The target in these notes is a bacterial RNA 2',3'-cyclic phosphodiesterase, an enzyme that acts on cyclic phosphate ends of RNA. The starting design is a 75-residue minibinder, and it is the first template, the design that each mutant is built on and compared with.

Target: MRTFVALEIPDWYAGEVADFVRSFGPTVEGRFTPPENYHVTLAFLGNTPEPAVRQVMDVLDELIRIATPATLTPEGLGTFGRPHDCTLWLGFKRTDELDDLARDLRERLSARGIPFDEKRFMPHLTLARRVQLPEGSLPAAGFPGRCRTARVTLFKSTLQPEGASYQPLYTVELPDLPR
Starting design: MDEVTIEVEDEDGNKIRLTIRVLDDNVVVEVDTDDEYVIMWFPFSRMSLEEILEYVKDLFGLTDESFDDLLEAIQ

Co-folded model of the target and the binder:
């Protein structure tokens, strides 16, 4: 099965992000992510055998002991890919908490021999795929506020004709208090 | 609108072409490498130019020498 580990986005914040996306108007064309699918990927594992899925669950349990909730603070928009066919995303401030969380997760995956995409951690929330960038500037105002998020979830990803479907397989909640 | 394009290197020696455009309410950073093409829009309400350049340095792992070259190119 195809899997990834991500920070979940609370419904109230997904609503703020969706409002921000509506402010783009009709000038940004693409396949927009449904707000219920909003997330911040910490590690993309790709094809993951069921024995490895159980080991990822153990890794998530270990994170409870060393990590605290992350604060997501928007810093701008970005794209991956060429302007005529790209992925549009909302970027977040890199903080020690976010970077440490992604690194601690990835180091534990590596120690167990679990493959994952080793590209640099770049905290972002995908807004749309198959985007054709307009010739003008993207909107620069009305960004969402800050969001503190505590839920780290292993998702199963399935492609469907209408887009990706994400099924939560396992969730941990990071504690507010230092251990 | 001021625009600067420069070739720099990351810590592994990979070449990165950066284009920095300073607009009225945004800085636009275009990053072109062998592996990826990334555009970022940074509103001035969120980050200063100096903060944006440091963010780009850290994110793409630019060498200190490349970062100095970038600063000189922008002034």
């Amino acid at each position: 099965m195809r899997t990834f580990v991500a920070l979940e986005i609370p419904d109230w914040y997904a609503g703020e992000v969706a409002d921000f996306v509506r402010s783009f108007g009709p000038t940004v064309e693409g396949r927009f992510t449904p707000p219920e699918n909003y997330h911040v990927t910490l590690a993309f594992l790709g094809n993951t055998p069921e024995p490895a899925v159980r080991q990822v669950m153990d890794v998530l349990d270990e994170l409870i002991r060393i990590a605290t909730p992350a604060t997501l603070t928007p810093e701008g928009l970005g794209t991956f890919g060429r302007p005529h066919d790209c992925t549009l995303w909302l970027g977040f401030k890199r903080t020690d908490e976010l970077d440490d969380l992604a690194r601690d997760l990835r180091e534990r995956l590596s120690a167990r021999g679990i493959p994952f995409d080793e590209k640099r951690f770049m905290p972002h929330l995908t807004l749309a795929r198959r985007v054709q960038l307009p010739e003008g500037s993207l909107p620069a105002a009305g960004f969402p506020g800050r969001c503190r998020t505590a839920r780290v979830t292993l998702f199963k990803s399935t492609l469907q004709p209408e887009g990706a479907s994400y099924q939560p397989l396992y969730t941990v909640e990071l504690p507010d208090l230092p251990r | 609108m001021d625009e600067v394009t420069i070739e720099v290197e990351d810590e592994d020696g990979n070449k990165i072409r950066l284009t920095i455009r300073v607009l009225d309410d945004n800085v636009v950073v275009e990053v072109d490498t062998d592996d990826e093409y990334v555009i970022m829009w940074f509103p001035f309400s969120r980050m200063s130019l100096e903060e944006i350049l440091e963010y780009v340095k850290d994110l793409f792992g630019l060498t200190d020498e490349s970062f100095d070259d970038l600063l000189e190119a922008i002034q």

Residues are numbered along each chain. All structures here are models, and whether a mutation helps, hurts or leaves binding unchanged is likewise a computed judgment, not a measurement.

In the model, the binder lays one edge strand, residues 37 to 41, along the target strand from Leu77 to Gly81. Backbone hydrogen bonds join binder Tyr37 to target Gly81, Ile39 to Thr79 and Trp41 to Leu77. Around this seam, binder Trp41 covers target Leu133 and Leu138, and Pro43 meets Ala140 and Phe143. Charge frames the site: binder Asp32 pairs with target Arg82, and Glu36 with Arg120. A binder helix brings Tyr55, Leu59 and Phe60 over target Arg94, Arg120 and Met122.

The first mutant carries Y37T and D58I. It ranks far lower than the template, which stays as it is. In the template, Tyr37 lies over target Gly81, Arg82 and Pro83, while Asp58 only grazes Arg94. The mutant has no reliable modelled placement, so its contacts cannot explain the drop; threonine does, however, offer much less surface than tyrosine.

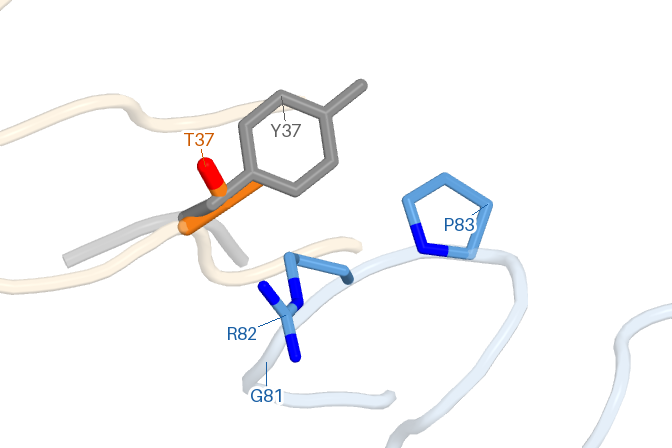
Close-up of Y37T, with the old side chain in gray, the new one in orange and target residues Gly81, Arg82 and Pro83 in blue. In every panel, a dashed line is a polar contact in that particular model; a bond that most other predictions lack is treated as absent in the text.

Next come D25Y, D32Q, Y37S and M47N together. Predicted affinity falls steeply, and the template is kept. Ser37 retains the strand hydrogen bond to target Gly81 but loses the tyrosine's broad contact. Gln32 has no charge to pair with Arg82, and the Glu36 bridge to Arg120 disappears too. Asn47 does gain a hydrogen bond to the backbone of Glu75. A likely reason for the fall is the lost charge pairing, though four mutations share the blame.

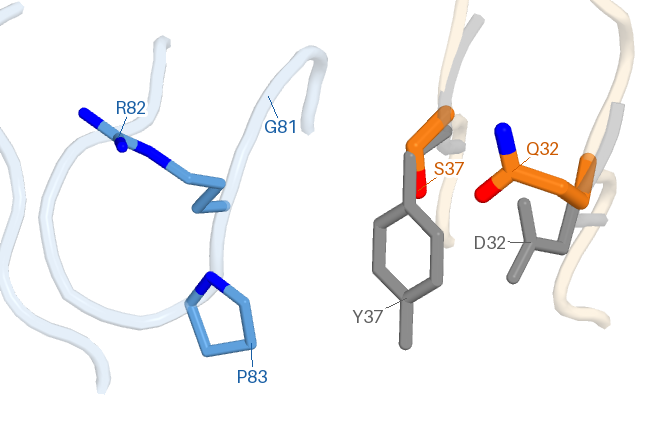
Close-up of Y37S and D32Q, with target residues Gly81, Arg82 and Pro83 drawn.

The following mutant has a single mutation, Y55R, on the binder's first helix. It comes out ahead in the prediction and becomes the new template. Tyr55 rests against target Arg94; Arg55 instead reaches Glu75 and forms a salt bridge with it. Opposite charges plausibly account for the gain, even though Leu59 gives up its contact with target Arg120.

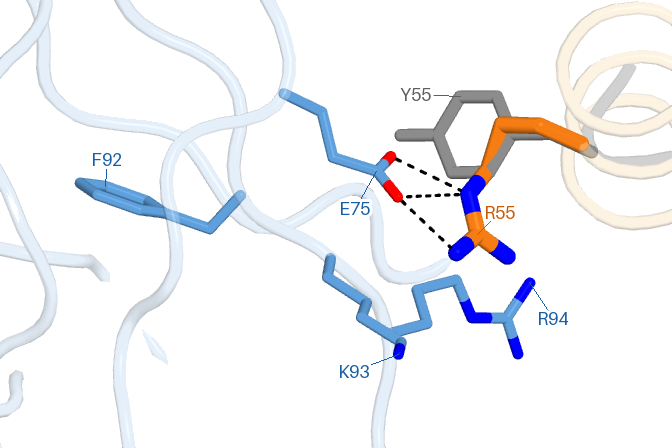
Close-up of Y55R, with target residues Glu75, Phe92, Lys93 and Arg94 drawn.

I39T is tested alone, in the middle of the edge strand. It scores level with the template, which is retained. The hydrogen bond to target Thr79 runs through the backbone and survives the change of side chain, which may be why little is lost. Tyr37 does lose its contact with target Pro83, and Trp41 its contact with Leu77.

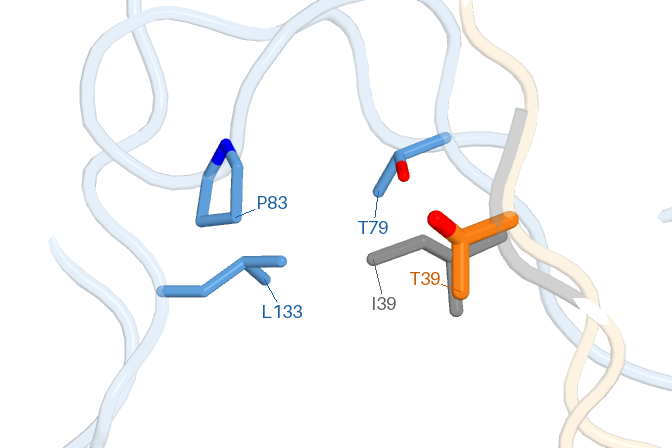
Close-up of I39T, with target residues Thr79, Pro83 and Leu133 drawn.

Another mutant combines E36R, Y37I, I39V and F60L. It is inferior by the score, and the template stands. Glu36 had paired with target Arg120; Arg36 puts positive charge near Arg120 and Lys119, a plausible source of repulsion. Ile37 and Val39 keep their strand hydrogen bonds, but Ile37 loses the tyrosine's side-chain contacts, Leu60 only skims Arg120, and Asp32 no longer bridges to Arg82. New contacts from binder Leu23 and Asp24 to Ser137 do not make up for this.

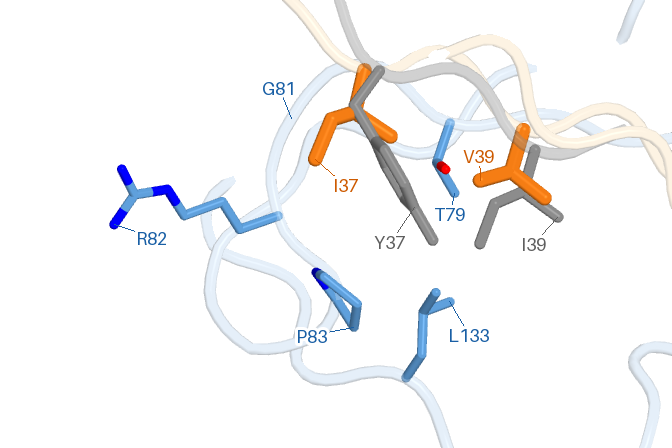
Close-up of Y37I and I39V, with target residues Thr79, Gly81, Arg82, Pro83 and Leu133 drawn.

E36P tests the same loop position by itself. The mutation is expected to reduce affinity, so the template does not change. Proline sits against target Phe80 but cannot replace glutamate's salt bridge with Arg120. Leu59's backbone hydrogen bond to Arg120 is lost as well. The missing negative charge is the simplest explanation.

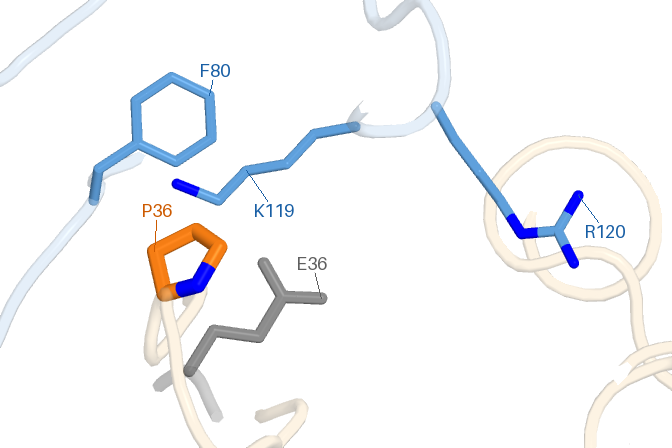
Close-up of E36P, with target residues Phe80, Lys119 and Arg120 drawn.

D32H, Y37T, V38A and R55M are then made together. This mutant falls far behind in the prediction, and the template remains. His32 and Met55 make no lasting contact, so the bridges to target Arg82 and Glu75 both vanish. Thr37 keeps only its backbone bond to Gly81, and Ala38 has less surface to set against Phe80. Binder Glu11 picks up a bridge to Arg120, but losing two charge pairs probably outweighs it.

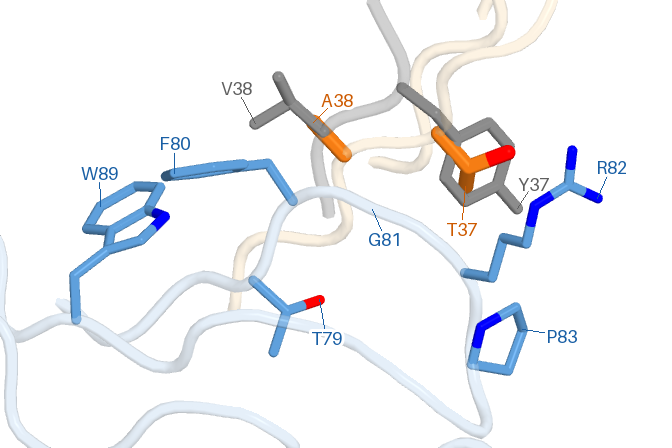
Close-up of Y37T and V38A, with target residues Thr79, Phe80, Gly81, Arg82, Pro83 and Trp89 drawn.

N26D and D32P form the next mutant. It ranks much lower, and the template is unchanged. Asn26 lightly touches target Leu138 and Ala140, while Asp32 holds Arg82. No dependable placement emerges for the mutant, so its contacts say nothing certain; what is clear is that proline has no charge to offer Arg82.

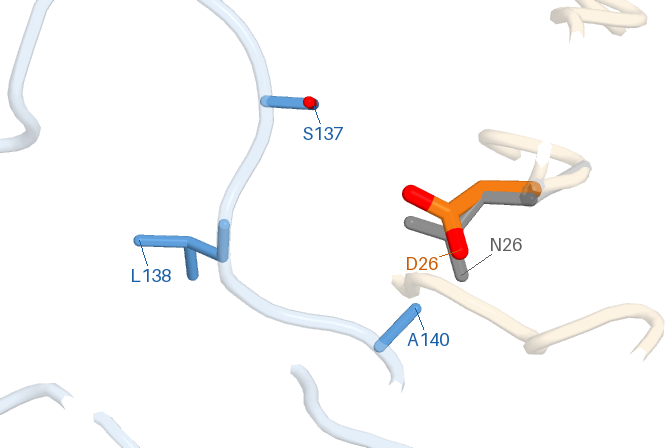
Close-up of N26D, with target residues Ser137, Leu138 and Ala140 drawn.

M47K is a single mutation in the loop after the edge strand. Predicted affinity falls, and the template is kept. Met47 rests on target Glu75. Lysine might be expected to pair with that glutamate, yet the model shows no stable contact, and Phe42 moves onto Glu75 instead. The loss of methionine's contact may be what costs affinity.

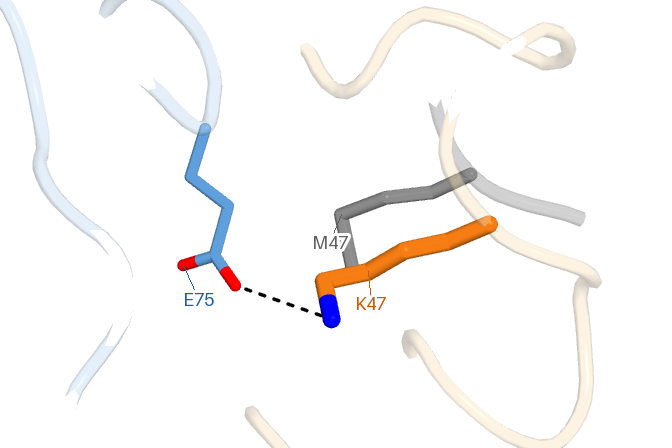
Close-up of M47K, with target residue Glu75 drawn.

I39L returns to the middle of the strand. Its score matches the template's, and the template carries on. Leu39 keeps the backbone hydrogen bond to target Thr79. Leucine and isoleucine are also similar in size and greasiness, so a neutral result is unsurprising.

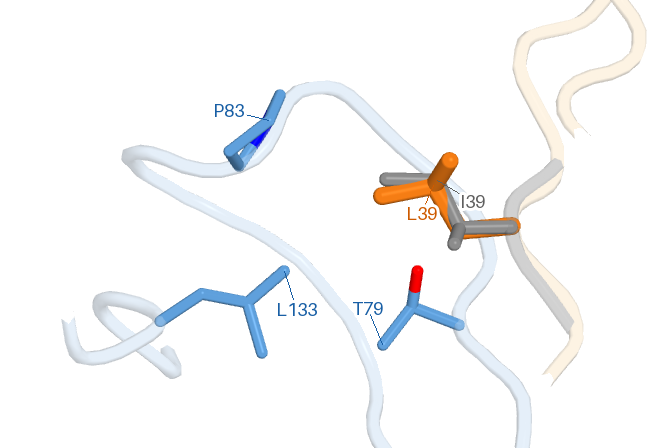
Close-up of I39L, with target residues Thr79, Pro83 and Leu133 drawn.

A heavier mutant brings in I39W, M40H, R46L and R55D. It ranks far below the template, which stays. In the template, Met40 covers target Trp89, Arg46 hydrogen-bonds to the backbone of Pro74, and Arg55 bridges to Glu75. The mutant's placement is too uncertain to read contact by contact, but Asp55 would set negative charge against the negative Glu75.

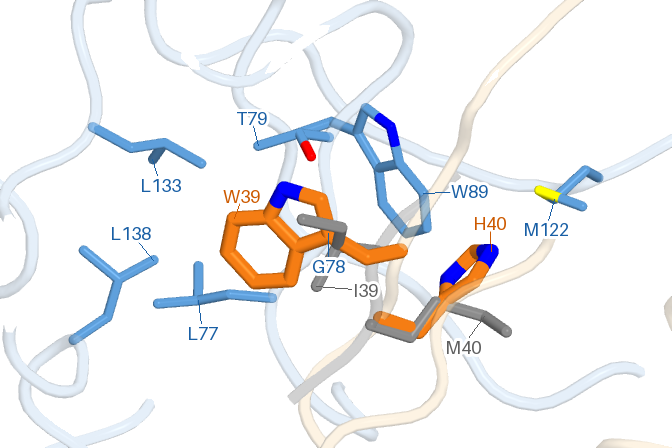
Close-up of I39W and M40H, laid onto the earlier design's pose, with target residues Leu77, Gly78, Thr79, Trp89, Met122, Leu133 and Leu138 drawn.

D32E, Y37F, M40Q and R55K also arrive as a set of four. The prediction puts this mutant on a par with the template, which is not replaced. Glu32 still bridges to target Arg82, and Lys55 to Glu75. Phe37 covers the same residues as tyrosine did, and Gln40 stays on Trp89. Charge and aromatic character are conserved where they matter, which probably explains the even result.

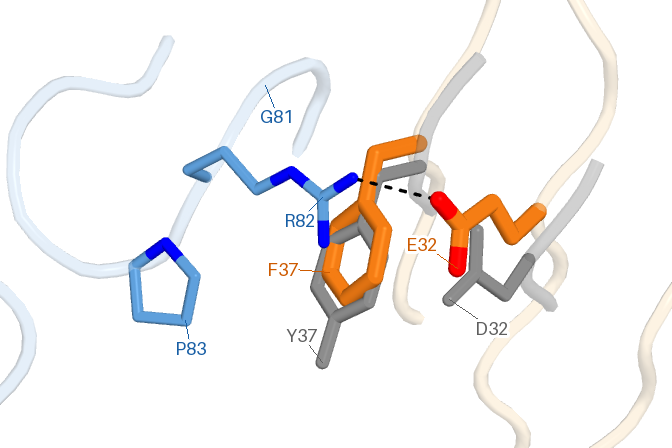
Close-up of Y37F and D32E, with target residues Gly81, Arg82 and Pro83 drawn.

F44A and E65K change two positions that do not touch the target. The pair is superior by the score and becomes the new template. Neither new side chain makes a contact. Elsewhere, binder Leu23 now meets target Ser137, and Asn26 hydrogen-bonds to Ser137 and to the backbone of Leu138. How the mutations lead to these gains is not evident from the contacts, and neither can be credited alone.

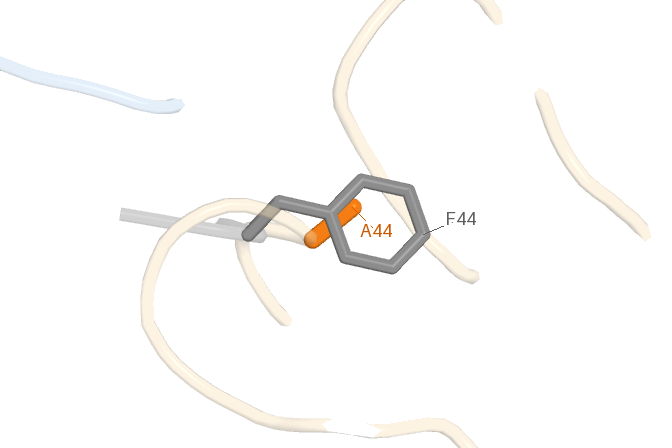
Close-up of F44A, with no target residue close enough to be drawn.

N26Q, Y37Q, R46I and R55L are introduced together on this template. Predicted affinity drops heavily, and the template holds. Gln26 keeps both hydrogen bonds, and Ile46 finds target Glu75 and Phe143. But Gln37 loses the aromatic cover, and Leu55, being uncharged, cannot bridge to Glu75. Asp32's bridge to Arg82 goes too. Lost charge pairing is again a reasonable inference.

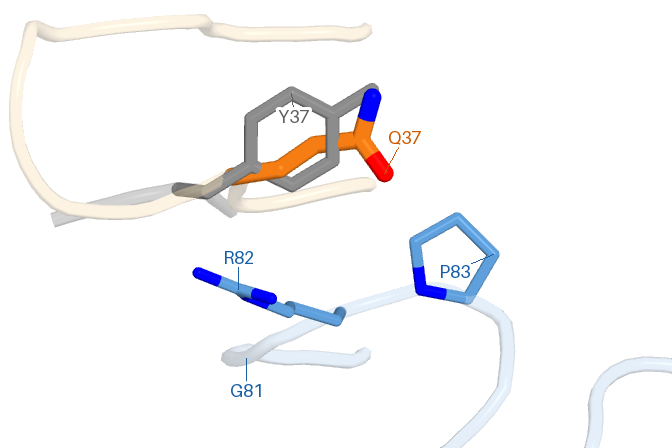
Close-up of Y37Q, with target residues Gly81, Arg82 and Pro83 drawn.

N26P and F60W are paired next. The mutant is expected to show reduced affinity, and the template stays in place. Pro26 still touches target Ala140 but lacks the amide group that gave asparagine its hydrogen bonds to Ser137 and Leu138. Trp60 keeps Met122 and adds a backbone hydrogen bond to Arg120. The lost polar contacts may dominate, though the two mutations are not separated.

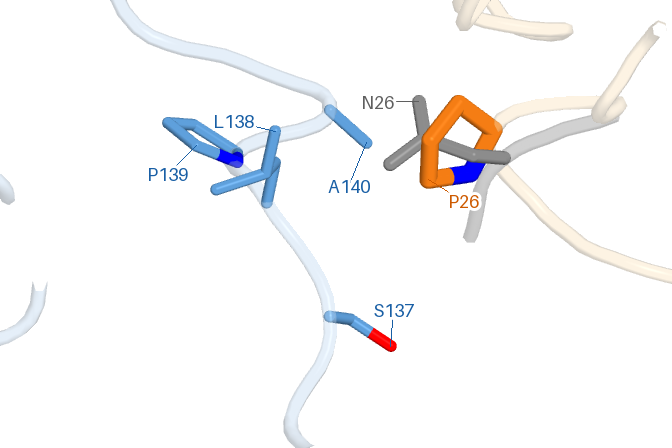
Close-up of N26P, with target residues Ser137, Leu138, Pro139 and Ala140 drawn.

E11D, D25G, I39T and L59Q make up another mutant. It ranks higher and takes over as the template. Gln59 stays against target Met122 and gains a hydrogen bond to the backbone of Phe121, while giving up leucine's contact with Arg94. Thr39 keeps its strand bond, and positions 11 and 25 make only glancing contacts. Gln59's polar group offers a plausible reason, but the mutations are not tested apart here.

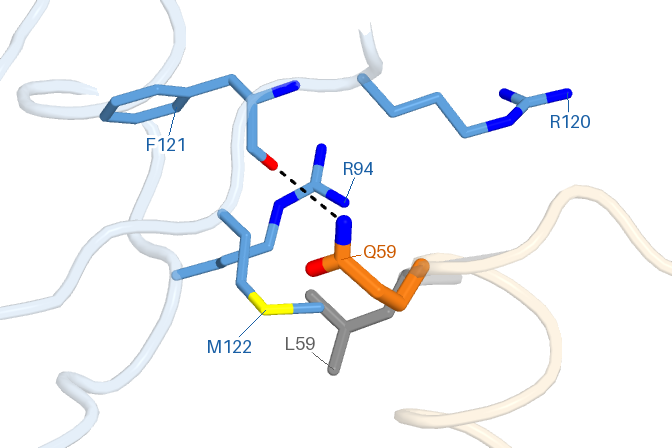
Close-up of L59Q, with target residues Arg94, Arg120, Phe121 and Met122 drawn.

W41Y and R46H come as a pair. The mutant ties with the template, which is kept. Tyr41 loses contact with target Gly78, Thr79 and Leu133, yet it holds Leu77 and Leu138 and gains a hydrogen bond to the backbone of Gly136. His46 drops the hydrogen bond to Pro74. Tyrosine, still aromatic but also polar, may balance its own losses.

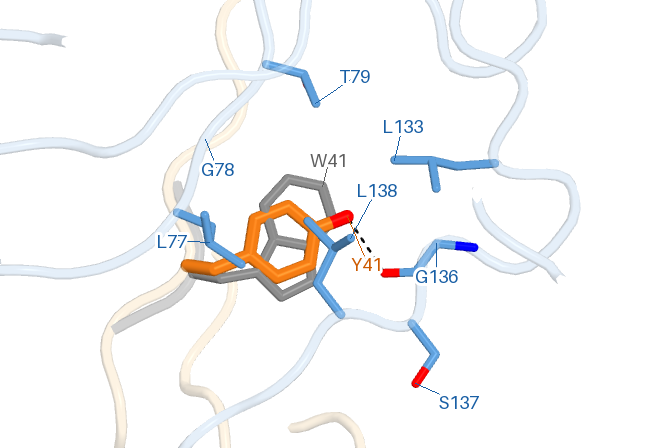
Close-up of W41Y, with target residues Leu77, Gly78, Thr79, Leu133, Gly136, Ser137 and Leu138 drawn.

G25A and D58F are likewise made together. Predicted affinity holds steady, and the template is not replaced. Asp58 forms a salt bridge with target Arg94; Phe58 gives that up but lies against the same arginine. One kind of contact seems to stand in for the other, while Ala25 behaves much as glycine did.

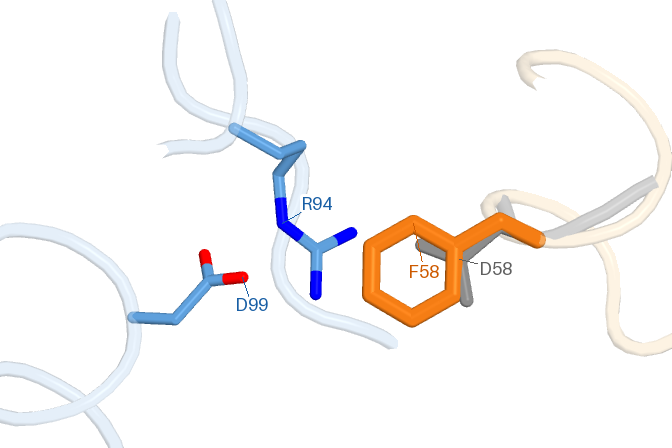
Close-up of D58F, with target residues Arg94 and Asp99 drawn.

The best design overall is therefore the template that carries Y55R, F44A, E65K, E11D, D25G, I39T and L59Q. It is predicted to bind far better than the starting design.

Final design: MDEVTIEVEDDDGNKIRLTIRVLDGNVVVEVDTDDEYVTMWFPASRMSLEEILERVKDQFGLTDKSFDDLLEAIQ

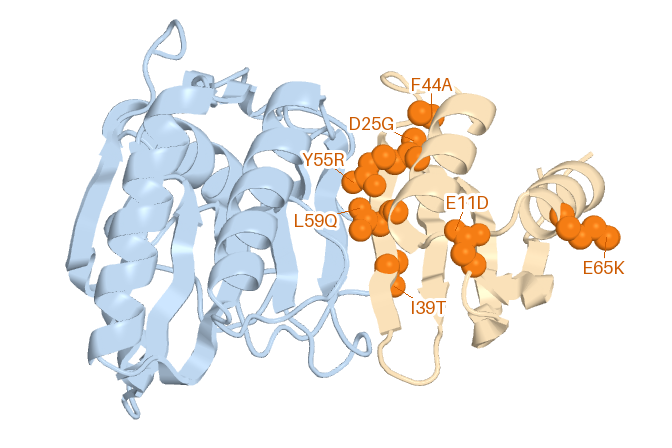
The whole final complex, with the target in pale blue, the binder in pale orange and the side chains that differ from the start as orange spheres.

What does this target want from a binder? The predictions favor an edge strand paired with target residues 77 to 81, flanked by well-placed charges. At binder position 37 they favor an aromatic: phenylalanine is tolerated, while every mutant with threonine, serine, isoleucine or glutamine there ranks lower, always alongside other mutations. Position 41 accepts tryptophan or tyrosine over the greasy patch around Leu77 and Leu138. Position 39 is forgiving: threonine and leucine are each neutral when tested alone.

Charge needs the right sign. Position 32 favors an acid for target Arg82, and position 36 favors glutamate for Arg120, since proline alone costs affinity there. Position 55 favors arginine for Glu75; lysine appears acceptable, while methionine, leucine and aspartate occur only in mutants that rank far lower. Position 47 favors methionine over lysine. Asparagine at 26 and glutamine at 59 look useful for their hydrogen bonds, though neither is proven in isolation.

What to avoid, on these predictions, is removing the acids that face Arg82 and Arg120, placing positive charge beside Arg120, or trading the aromatic at 37 for something small or polar. The gain from F44A and E65K is a reminder that mutations away from the interface can matter too, even when the contacts do not show why.